The starting design is an 81-residue minibinder that rests two helices against a response regulatory domain-containing protein from Chloroflexota. All structures here are computed, and each effect on binding is inferred from those models rather than measured.

Target sequence: MNLTFITNHKGEAEPLKANTMAKILFIDDDTHTLSLMEQIALILGHSAILCPTAKDAMRMALETLPDLIMLDIHMQELNGFDVVKHLRNDEITMKTPIIILSASEPDFETEKAISVGADGFLPKPLTIRDLETVVAKFNI

Starting binder: DKEIKDILYEIAEIIIEVLQKMRAIIKRLKRKVKRLKKKDDDDSEYYEKKVDKMEKKYDEAFKDAMEILKKLREIMKELDD

This is the structural model for those sequences.
């Protein structure tokens, strides 16, 4: 099997990895928003795992072993703070990068999620460029 | 080809951003309806009807946008070849 190098948008050659897509878990209780975030991931050549409920977040993270978790801080049944705590308390998921998605300014719940181990915050709406930047930052 | 891909990328970003902003407006109005119902405020019926109209239009635009984005991805992929 031959590896093929692809020039990135900066003009640098990068190795093409076998199964090179990152797996990104999106957790948000609005299915329309999840579908749009999926399109963002697909445009960048990644795959998306869509989790419409906070209660399934831990199970889906363990079953799919994502490279990145993007989490809405304000979901109706459970807040994102509890999801971050659970993910950080499990040896399998404790090191997975977690980025919080929230309104344009961080709020108290966003600050709590960071205090218990979320790796960062991005304001909604999520853009293609934002996801590209996060993937690059965590070497995913 | 790189200039064409950059244009298609920008078009996809605009489509996605507009839909996300429209969805945010709908969600904000849904929260307003919920608050007005808790207050037993008669305005809740007006805003609820407005939300219903906006959701129907959003669903139509969303469906069309998903087809467009799929085609944009297909074209972008062909330009890589």
């Amino acid at each position: 099997m031959n590896l093929t190098f692809i020039t990135n948008h900066k003009g640098e050659a990068e190795p093409l990895k076998a199964n090179t897509m990152a797996k990104i878990l999106f957790i948000d209780d609005d299915t329309h928003t999840l579908s749009l975030m999926e399109q963002i991931a697909l445009i960048l050549g990644h795959s998306a795992i869509l989790c419409p409920t906070a209660k399934d977040a831990m199970r889906m993270a363990l079953e799919t072993l994502p490279d990145l978790i993007m989490l809405d801080i304000h979901m109706q049944e459970l807040n994102g703070f509890d999801v971050v705590k659970h993910l950080r308390n499990d040896e399998i998921t404790m090191k997975t990068p977690i980025i919080i998605l929230s309104a344009s300014e961080p709020d108290f719940e966003t600050e709590k999620a960071i205090s218990v181990g979320a790796d960062g915050f991005l304001p909604k709406p999520l853009t293609i460029r934002d996801l590209e930047t996060v993937v690059a930052k965590f070497n995913i | 080809d790189k200039e064409i891909k950059d244009i298609l990328y920008e078009i996809a970003e605009i489509i996605i951003e507009v839909l996300q902003k429209m969805r945010a407006i709908i969600k904000r109005l849904k929260r307003k309806v919920k608050r007005l119902k808790k207050k037993d405020d008669d305005d809740s019926e007006y805003y609820e009807k407005k939300v219903d109209k906006m959701e129907k239009k959003y669903d139509e635009a969303f469906k069309d946008a998903m087809e467009i984005l799929k085609k944009l991805r297909e074209i972008m992929k062909e330009l890589d070849d």

The binder's first helix runs from the target's Ile43 and Ile128, past Leu36 and Pro125, to an acidic loop containing Asp30. Its second helix follows the target helix from His32 to Ile43. Each variant mutates the running best, initially this design, and is compared with it.

## Variant 1

Binder Ile16 sits against target Ile40 and Ile128. What does Ile16→Glu do?

Prediction: The modelled interface deteriorates sharply. Glutamate keeps Ile40 but loses Ile128, and burying a charge among hydrocarbon side chains is probably costly.

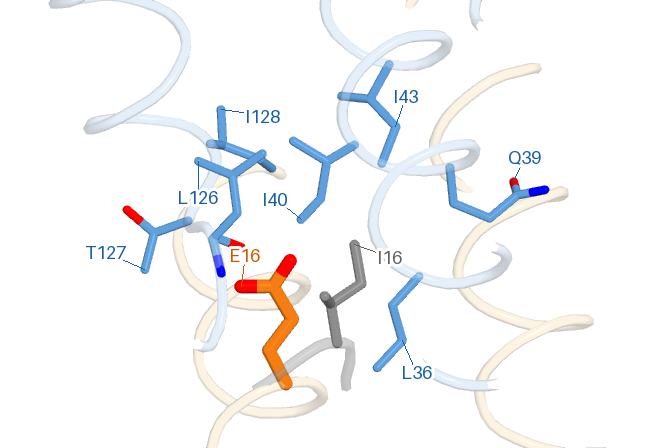
Ile16→Glu near Ile40 and Ile128, with the old side chain gray, the new one orange and target residues blue. Here and below, any dashes link polar atoms that lie close in one sampled model; only those that persist from model to model count as bonds in the text.

## Variant 2

Binder Ile16 touches target Ile40 and Ile128; Arg23, Asp30 and His32; Phe62, His32, Ser35 and Leu36; and Met66, Leu36 and Gln39. What follows from Ile16→Tyr, Arg23→Ser, Phe62→Gln and Met66→Ile?

Prediction: The modelled interface deteriorates severely, and the binder cannot be placed reliably. There are no trustworthy contacts to single out a cause.

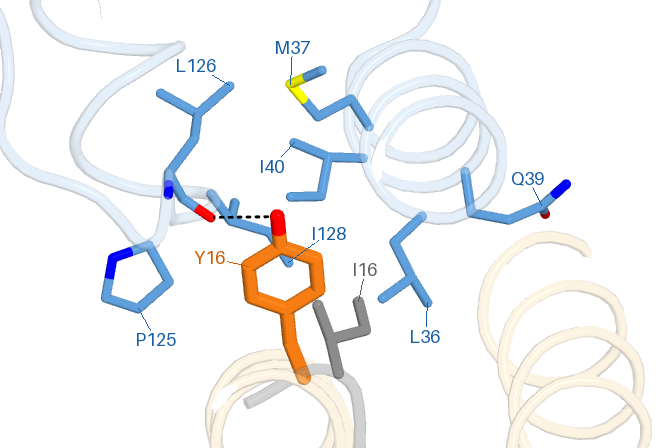
Ile16→Tyr with target Leu36, Ile40 and Ile128.

## Variant 3

Binder Arg23 forms a salt bridge with target Asp30 and touches His32. What happens with Arg23→Ala?

Prediction: The modelled interface deteriorates. Alanine still meets His32, but the salt bridge disappears, suggesting that reaching the acidic loop matters.

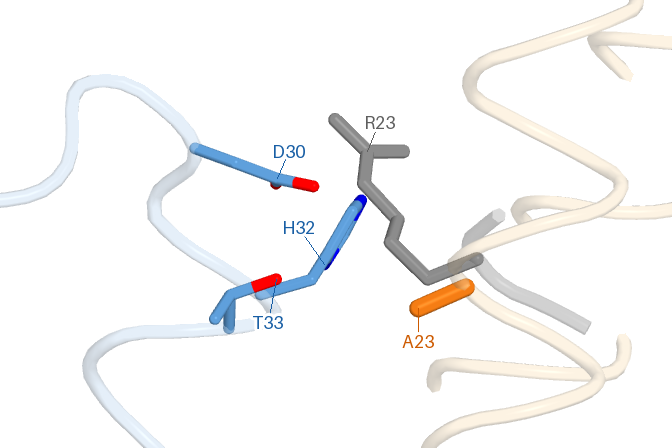
Arg23→Ala with target Asp30, His32 and Thr33.

## Variant 4

Binder Arg23 pairs with target Asp30, while Leu69 touches target Gln39. How do Arg23→Lys and Leu69→Phe fare?

Prediction: Together they make the modelled interface deteriorate. Lysine keeps the salt bridge but leaves His32, and phenylalanine adds target Leu36 and Ile43. Binder Gln20 loses its hydrogen bond to the target's Leu126 backbone, a possible cost of either mutation.

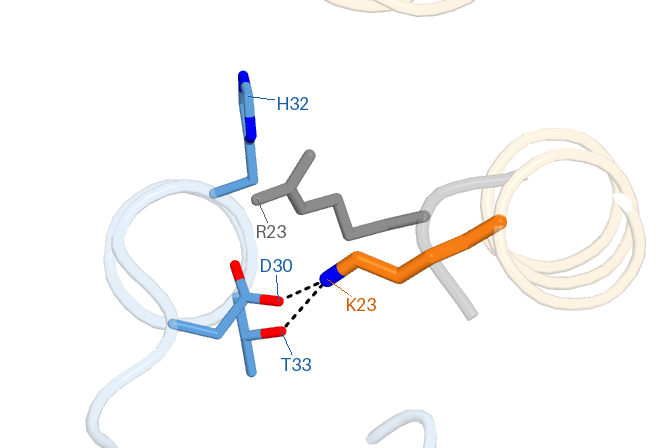
Arg23→Lys beside target Asp30, His32 and Thr33.

## Variant 5

Binder Tyr9 touches target Ile43, Ile128 and Glu132; Glu13, Thr127 and Ile128; Leu19, Leu36; and Phe62, His32, Ser35 and Leu36. What comes of Tyr9→Asp, Glu13→Asp, Leu19→Met and Phe62→Tyr?

Prediction: The modelled interface deteriorates. Asp13 gains a hydrogen bond to the Ile128 backbone and Met19 keeps Leu36, but Asp9 only grazes the isoleucines and loses Glu132, while Tyr62 leaves His32. Those losses may outweigh the gain.

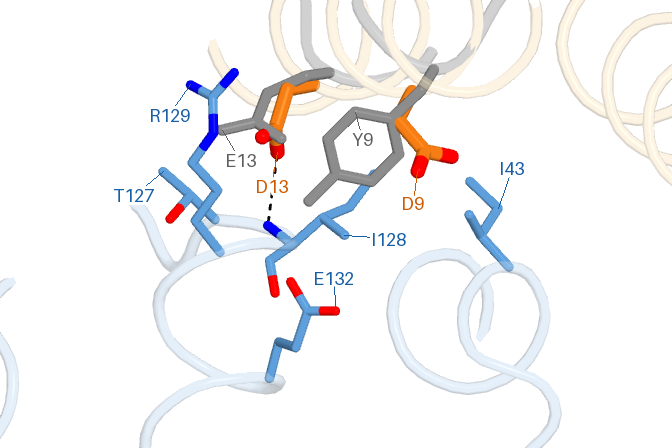
Glu13→Asp and Tyr9→Asp with target Ile43, Ile128 and Glu132.

## Variant 6

Binder Arg73 hydrogen-bonds to target Gln39 and lies along Leu42 and Ile43. What is the effect of Arg73→Met?

Prediction: A large deterioration follows in the modelled interface. Methionine preserves the hydrophobic contacts but not the hydrogen bond, and binder Leu69 also leaves Gln39. Arginine's polar tip probably helps anchor the second helix.

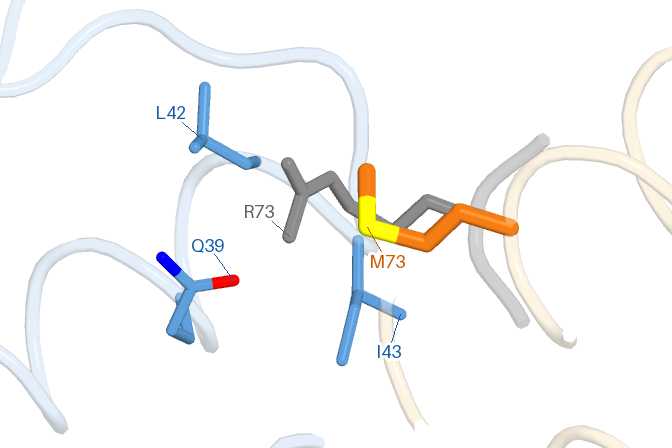
Arg73→Met with target Gln39, Leu42 and Ile43.

## Variant 7

Binder Phe62 rests against target His32, Ser35 and Leu36. What does Phe62→Leu change?

Prediction: The modelled interface deteriorates markedly. Leucine merely brushes Leu36, suggesting that a flat ring suits this surface better than a branched chain.

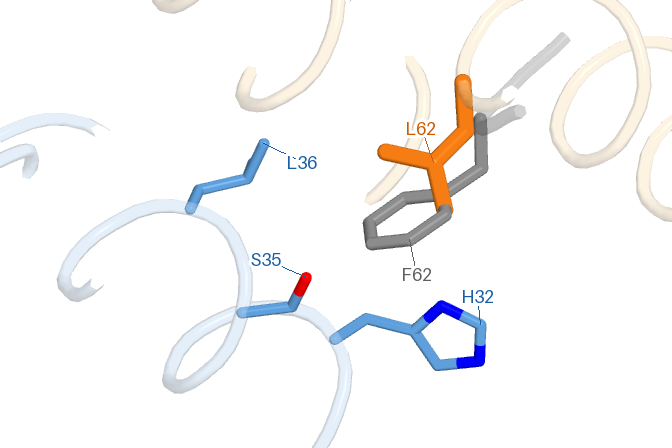
Phe62→Leu with target His32, Ser35 and Leu36.

## Variant 8

Binder Ala12 grazes target Ile43 and Ile128, and Gln20 hydrogen-bonds to the target's Leu126 backbone. Binder Arg23 and Arg73 engage target Asp30 and Gln39, respectively. What about Ala12→Ile, Gln20→Leu, Arg23→His and Arg73→Phe?

Prediction: The modelled interface deteriorates steeply. Ile12 settles against Ile43, but Leu20 and Phe73 lose their predecessors' hydrogen bonds, and His23 trades the salt bridge for hydrogen bonding. These polar losses plausibly add up.

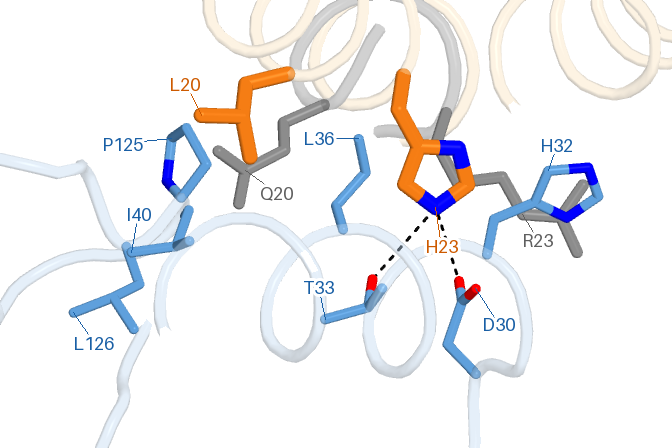
Gln20→Leu and Arg23→His with target Asp30, Thr33 and Leu126.

## Variant 9

Binder Tyr9 touches target Ile43 and Ile128 and hydrogen-bonds to Glu132; binder Tyr58 meets target His32. How do Tyr9→His and Tyr58→Leu compare?

Prediction: With this pair, the modelled interface deteriorates. His9 retains only Ile128, and Leu58 makes no lasting contact. Both replacements may lack tyrosine's reach.

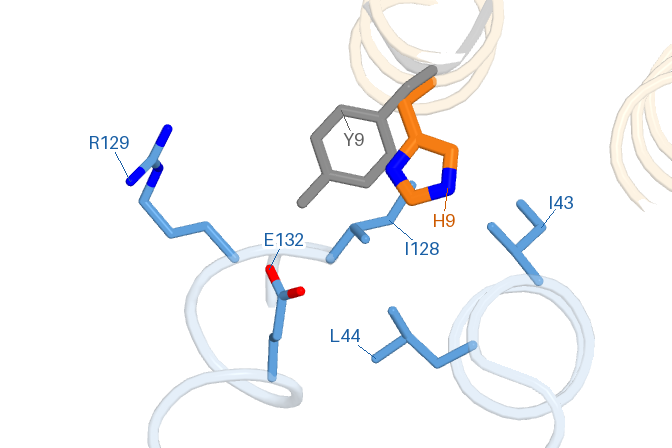
Tyr9→His with target Ile43, Ile128 and Glu132.

## Variant 10

Binder Tyr9 and Ile16 both touch target Ile128, with Tyr9 also reaching Ile43 and Glu132, and Ile16 reaching Ile40. What do Tyr9→Lys and Ile16→Arg bring?

Prediction: The modelled interface deteriorates greatly. Lys9 forms a salt bridge with Glu132, but both residues abandon the isoleucines, with Arg16 moving to target Thr127. Lost hydrophobic packing is a likely cause.

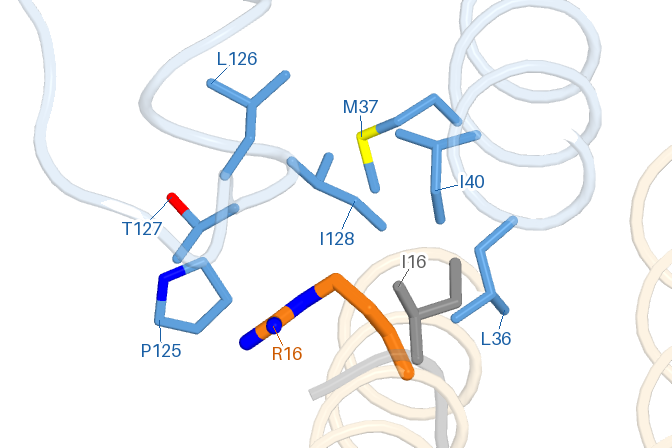
Ile16→Arg with target Ile40, Thr127 and Ile128.

## Variant 11

Binder Glu13 lies against target Thr127 and Ile128. What results from Glu13→Asn?

Prediction: The modelled interface improves, and this becomes the running best. Asn13 hydrogen-bonds to the Ile128 backbone, and binder Glu17 now touches target Pro125. A shorter polar side chain seems to fit here; Asp13 makes the same bond in variant 5, where other mutations may mask any benefit.

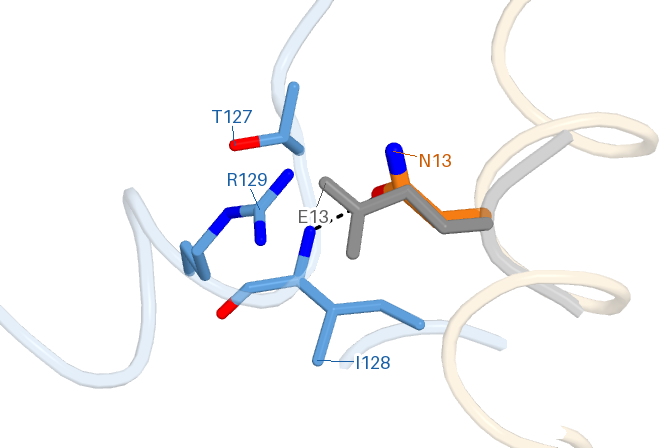
Glu13→Asn with target Thr127, Ile128 and Arg129.

## Variant 12

In the running best, binder Glu17 touches target Pro125. What does Glu17→Asn do?

Prediction: The modelled interface deteriorates. Asparagine scarcely reaches Pro125, and binder Asn13 loses its backbone hydrogen bond. This short, polar side chain probably offers the proline too little nonpolar surface.

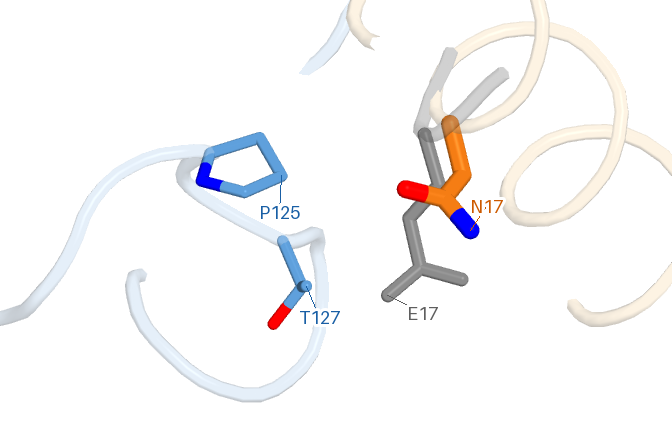
Glu17→Asn with target Pro125 and Thr127.

## Variant 13

Binder Ile16 currently rests on target Ile40. How does Ile16→Tyr fare alone?

Prediction: The deterioration in the modelled interface is large. Tyrosine adds target Leu36, Pro125 and a hydrogen bond to the Leu126 backbone, but binder Gln20 loses its own bond there, and binder Asp59 loses its bond to target His32. The bulky ring may disturb how the binder sits.

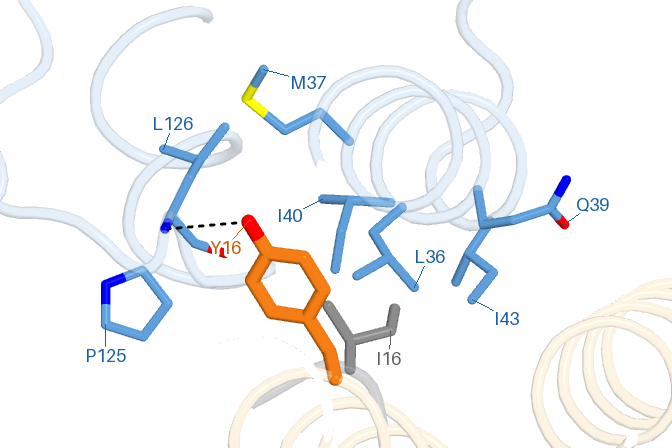
Ile16→Tyr among target Leu36, Ile40, Pro125 and Leu126.

## Variant 14

Binder Lys5 has no lasting target contact, and Glu17 touches target Pro125. What follows from Lys5→Phe and Glu17→Ile?

Prediction: The modelled interface improves, and both mutations join Asn13 in the running best. Ile17 covers target Pro125 and Thr127, while Phe5 stays out of contact. Nonpolar packing by Ile17 is the likelier explanation, although neither mutation is tested alone.

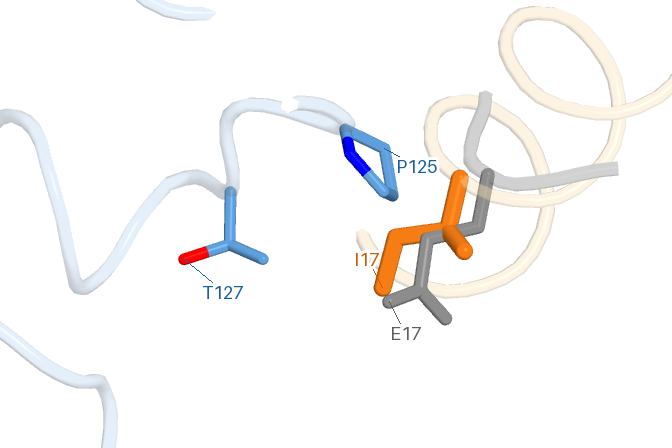
Glu17→Ile beside target Pro125 and Thr127.

## Variant 15

Binder Ile16 touches target Ile40 and Ile128, and Phe62 touches target His32, Ser35 and Leu36. What happens with Ile16→Leu and Phe62→His?

Prediction: The modelled interface is essentially unchanged, so the running best stays. Leu16 keeps both isoleucines and adds Leu36, while His62 exchanges packing for a hydrogen bond to Ser35. Both may be tolerated, or their effects may cancel.

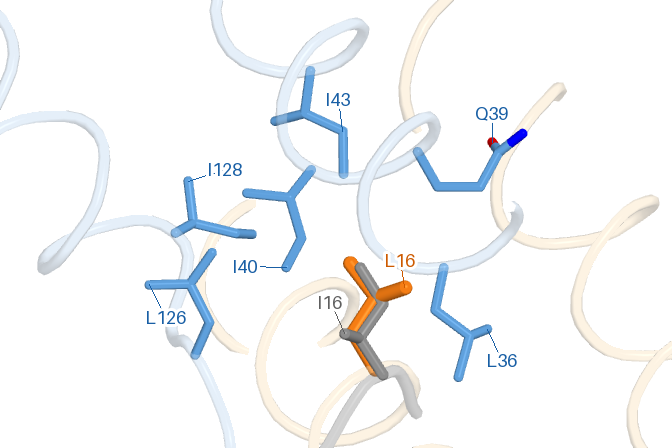
Ile16→Leu with target Leu36, Ile40 and Ile128.

## Variant 16

Binder Lys27 forms a salt bridge with target Asp30, near the like-charged target Lys124. Binder Ala24, Lys34 and Asp80 make no lasting contacts. What do Ala24→Met, Lys27→Arg, Lys34→Arg and Asp80→Gln do?

Prediction: The modelled interface improves, and all four mutations are kept. Arg27, still near Lys124, forms salt bridges with target Asp28, Asp29 and Asp72 and hydrogen-bonds to Thr33. Met24 meets target Ala103 and Lys124, Arg34 reaches target Gln76, and Gln80 remains uninvolved. Arginine's broad charged tip plausibly suits the acidic cluster, but no mutation can take sole credit.

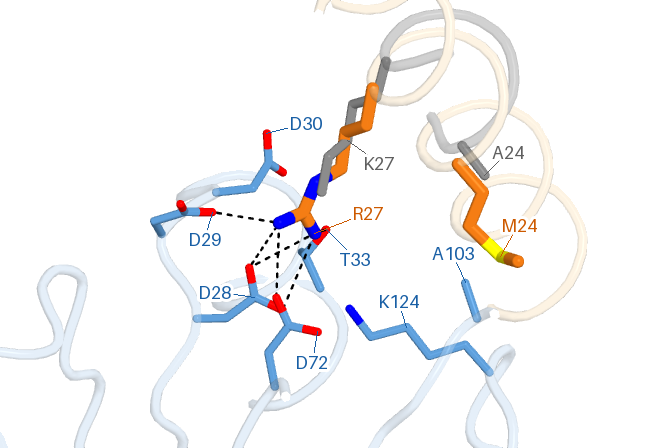
Lys27→Arg and Ala24→Met with target Asp28, Asp29, Asp72, Ala103 and Lys124.

## What the target wants

Variant 16 is the best overall, with a confidently modelled interface far better than the starting one. It carries Lys5→Phe, Glu13→Asn, Glu17→Ile, Ala24→Met, Lys27→Arg, Lys34→Arg and Asp80→Gln.

Final binder: DKEIFDILYEIANIIIIVLQKMRMIIRRLKRKVRRLKKKDDDDSEYYEKKVDKMEKKYDEAFKDAMEILKKLREIMKELQD

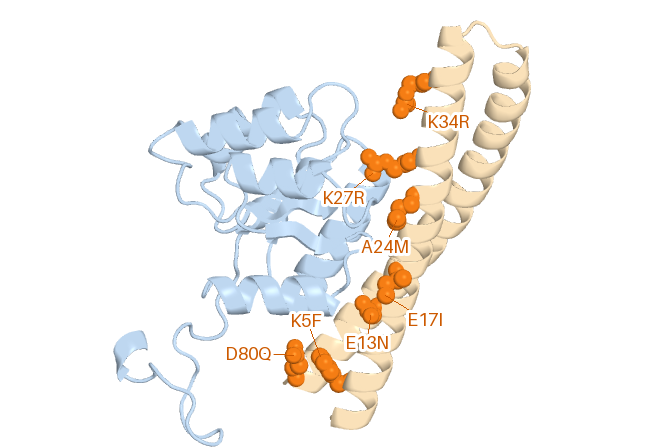
The final complex, with the target pale blue, the binder pale orange and side chains that differ from the start as orange spheres.

The predictions favor a hydrophobic center with polar anchors around it. Binder position 16 needs a medium-sized aliphatic side chain against target Ile40 and Ile128, and position 62 does best with a ring. Binder Asn13 and Gln20 supply hydrogen bonds to the target backbone, Arg23 pairs with target Asp30, and Arg73 holds target Gln39. With support only from combined mutations, the models also favor Tyr9, nonpolar side chains at 17 and 24, and Arg27 facing the target's aspartates.

They disfavor charge or tyrosine at binder position 16, asparagine at 17, leucine at 62, and nonpolar replacements for Arg23 or Arg73. Extra contacts are no guarantee of stronger predicted binding when they displace existing hydrogen bonds.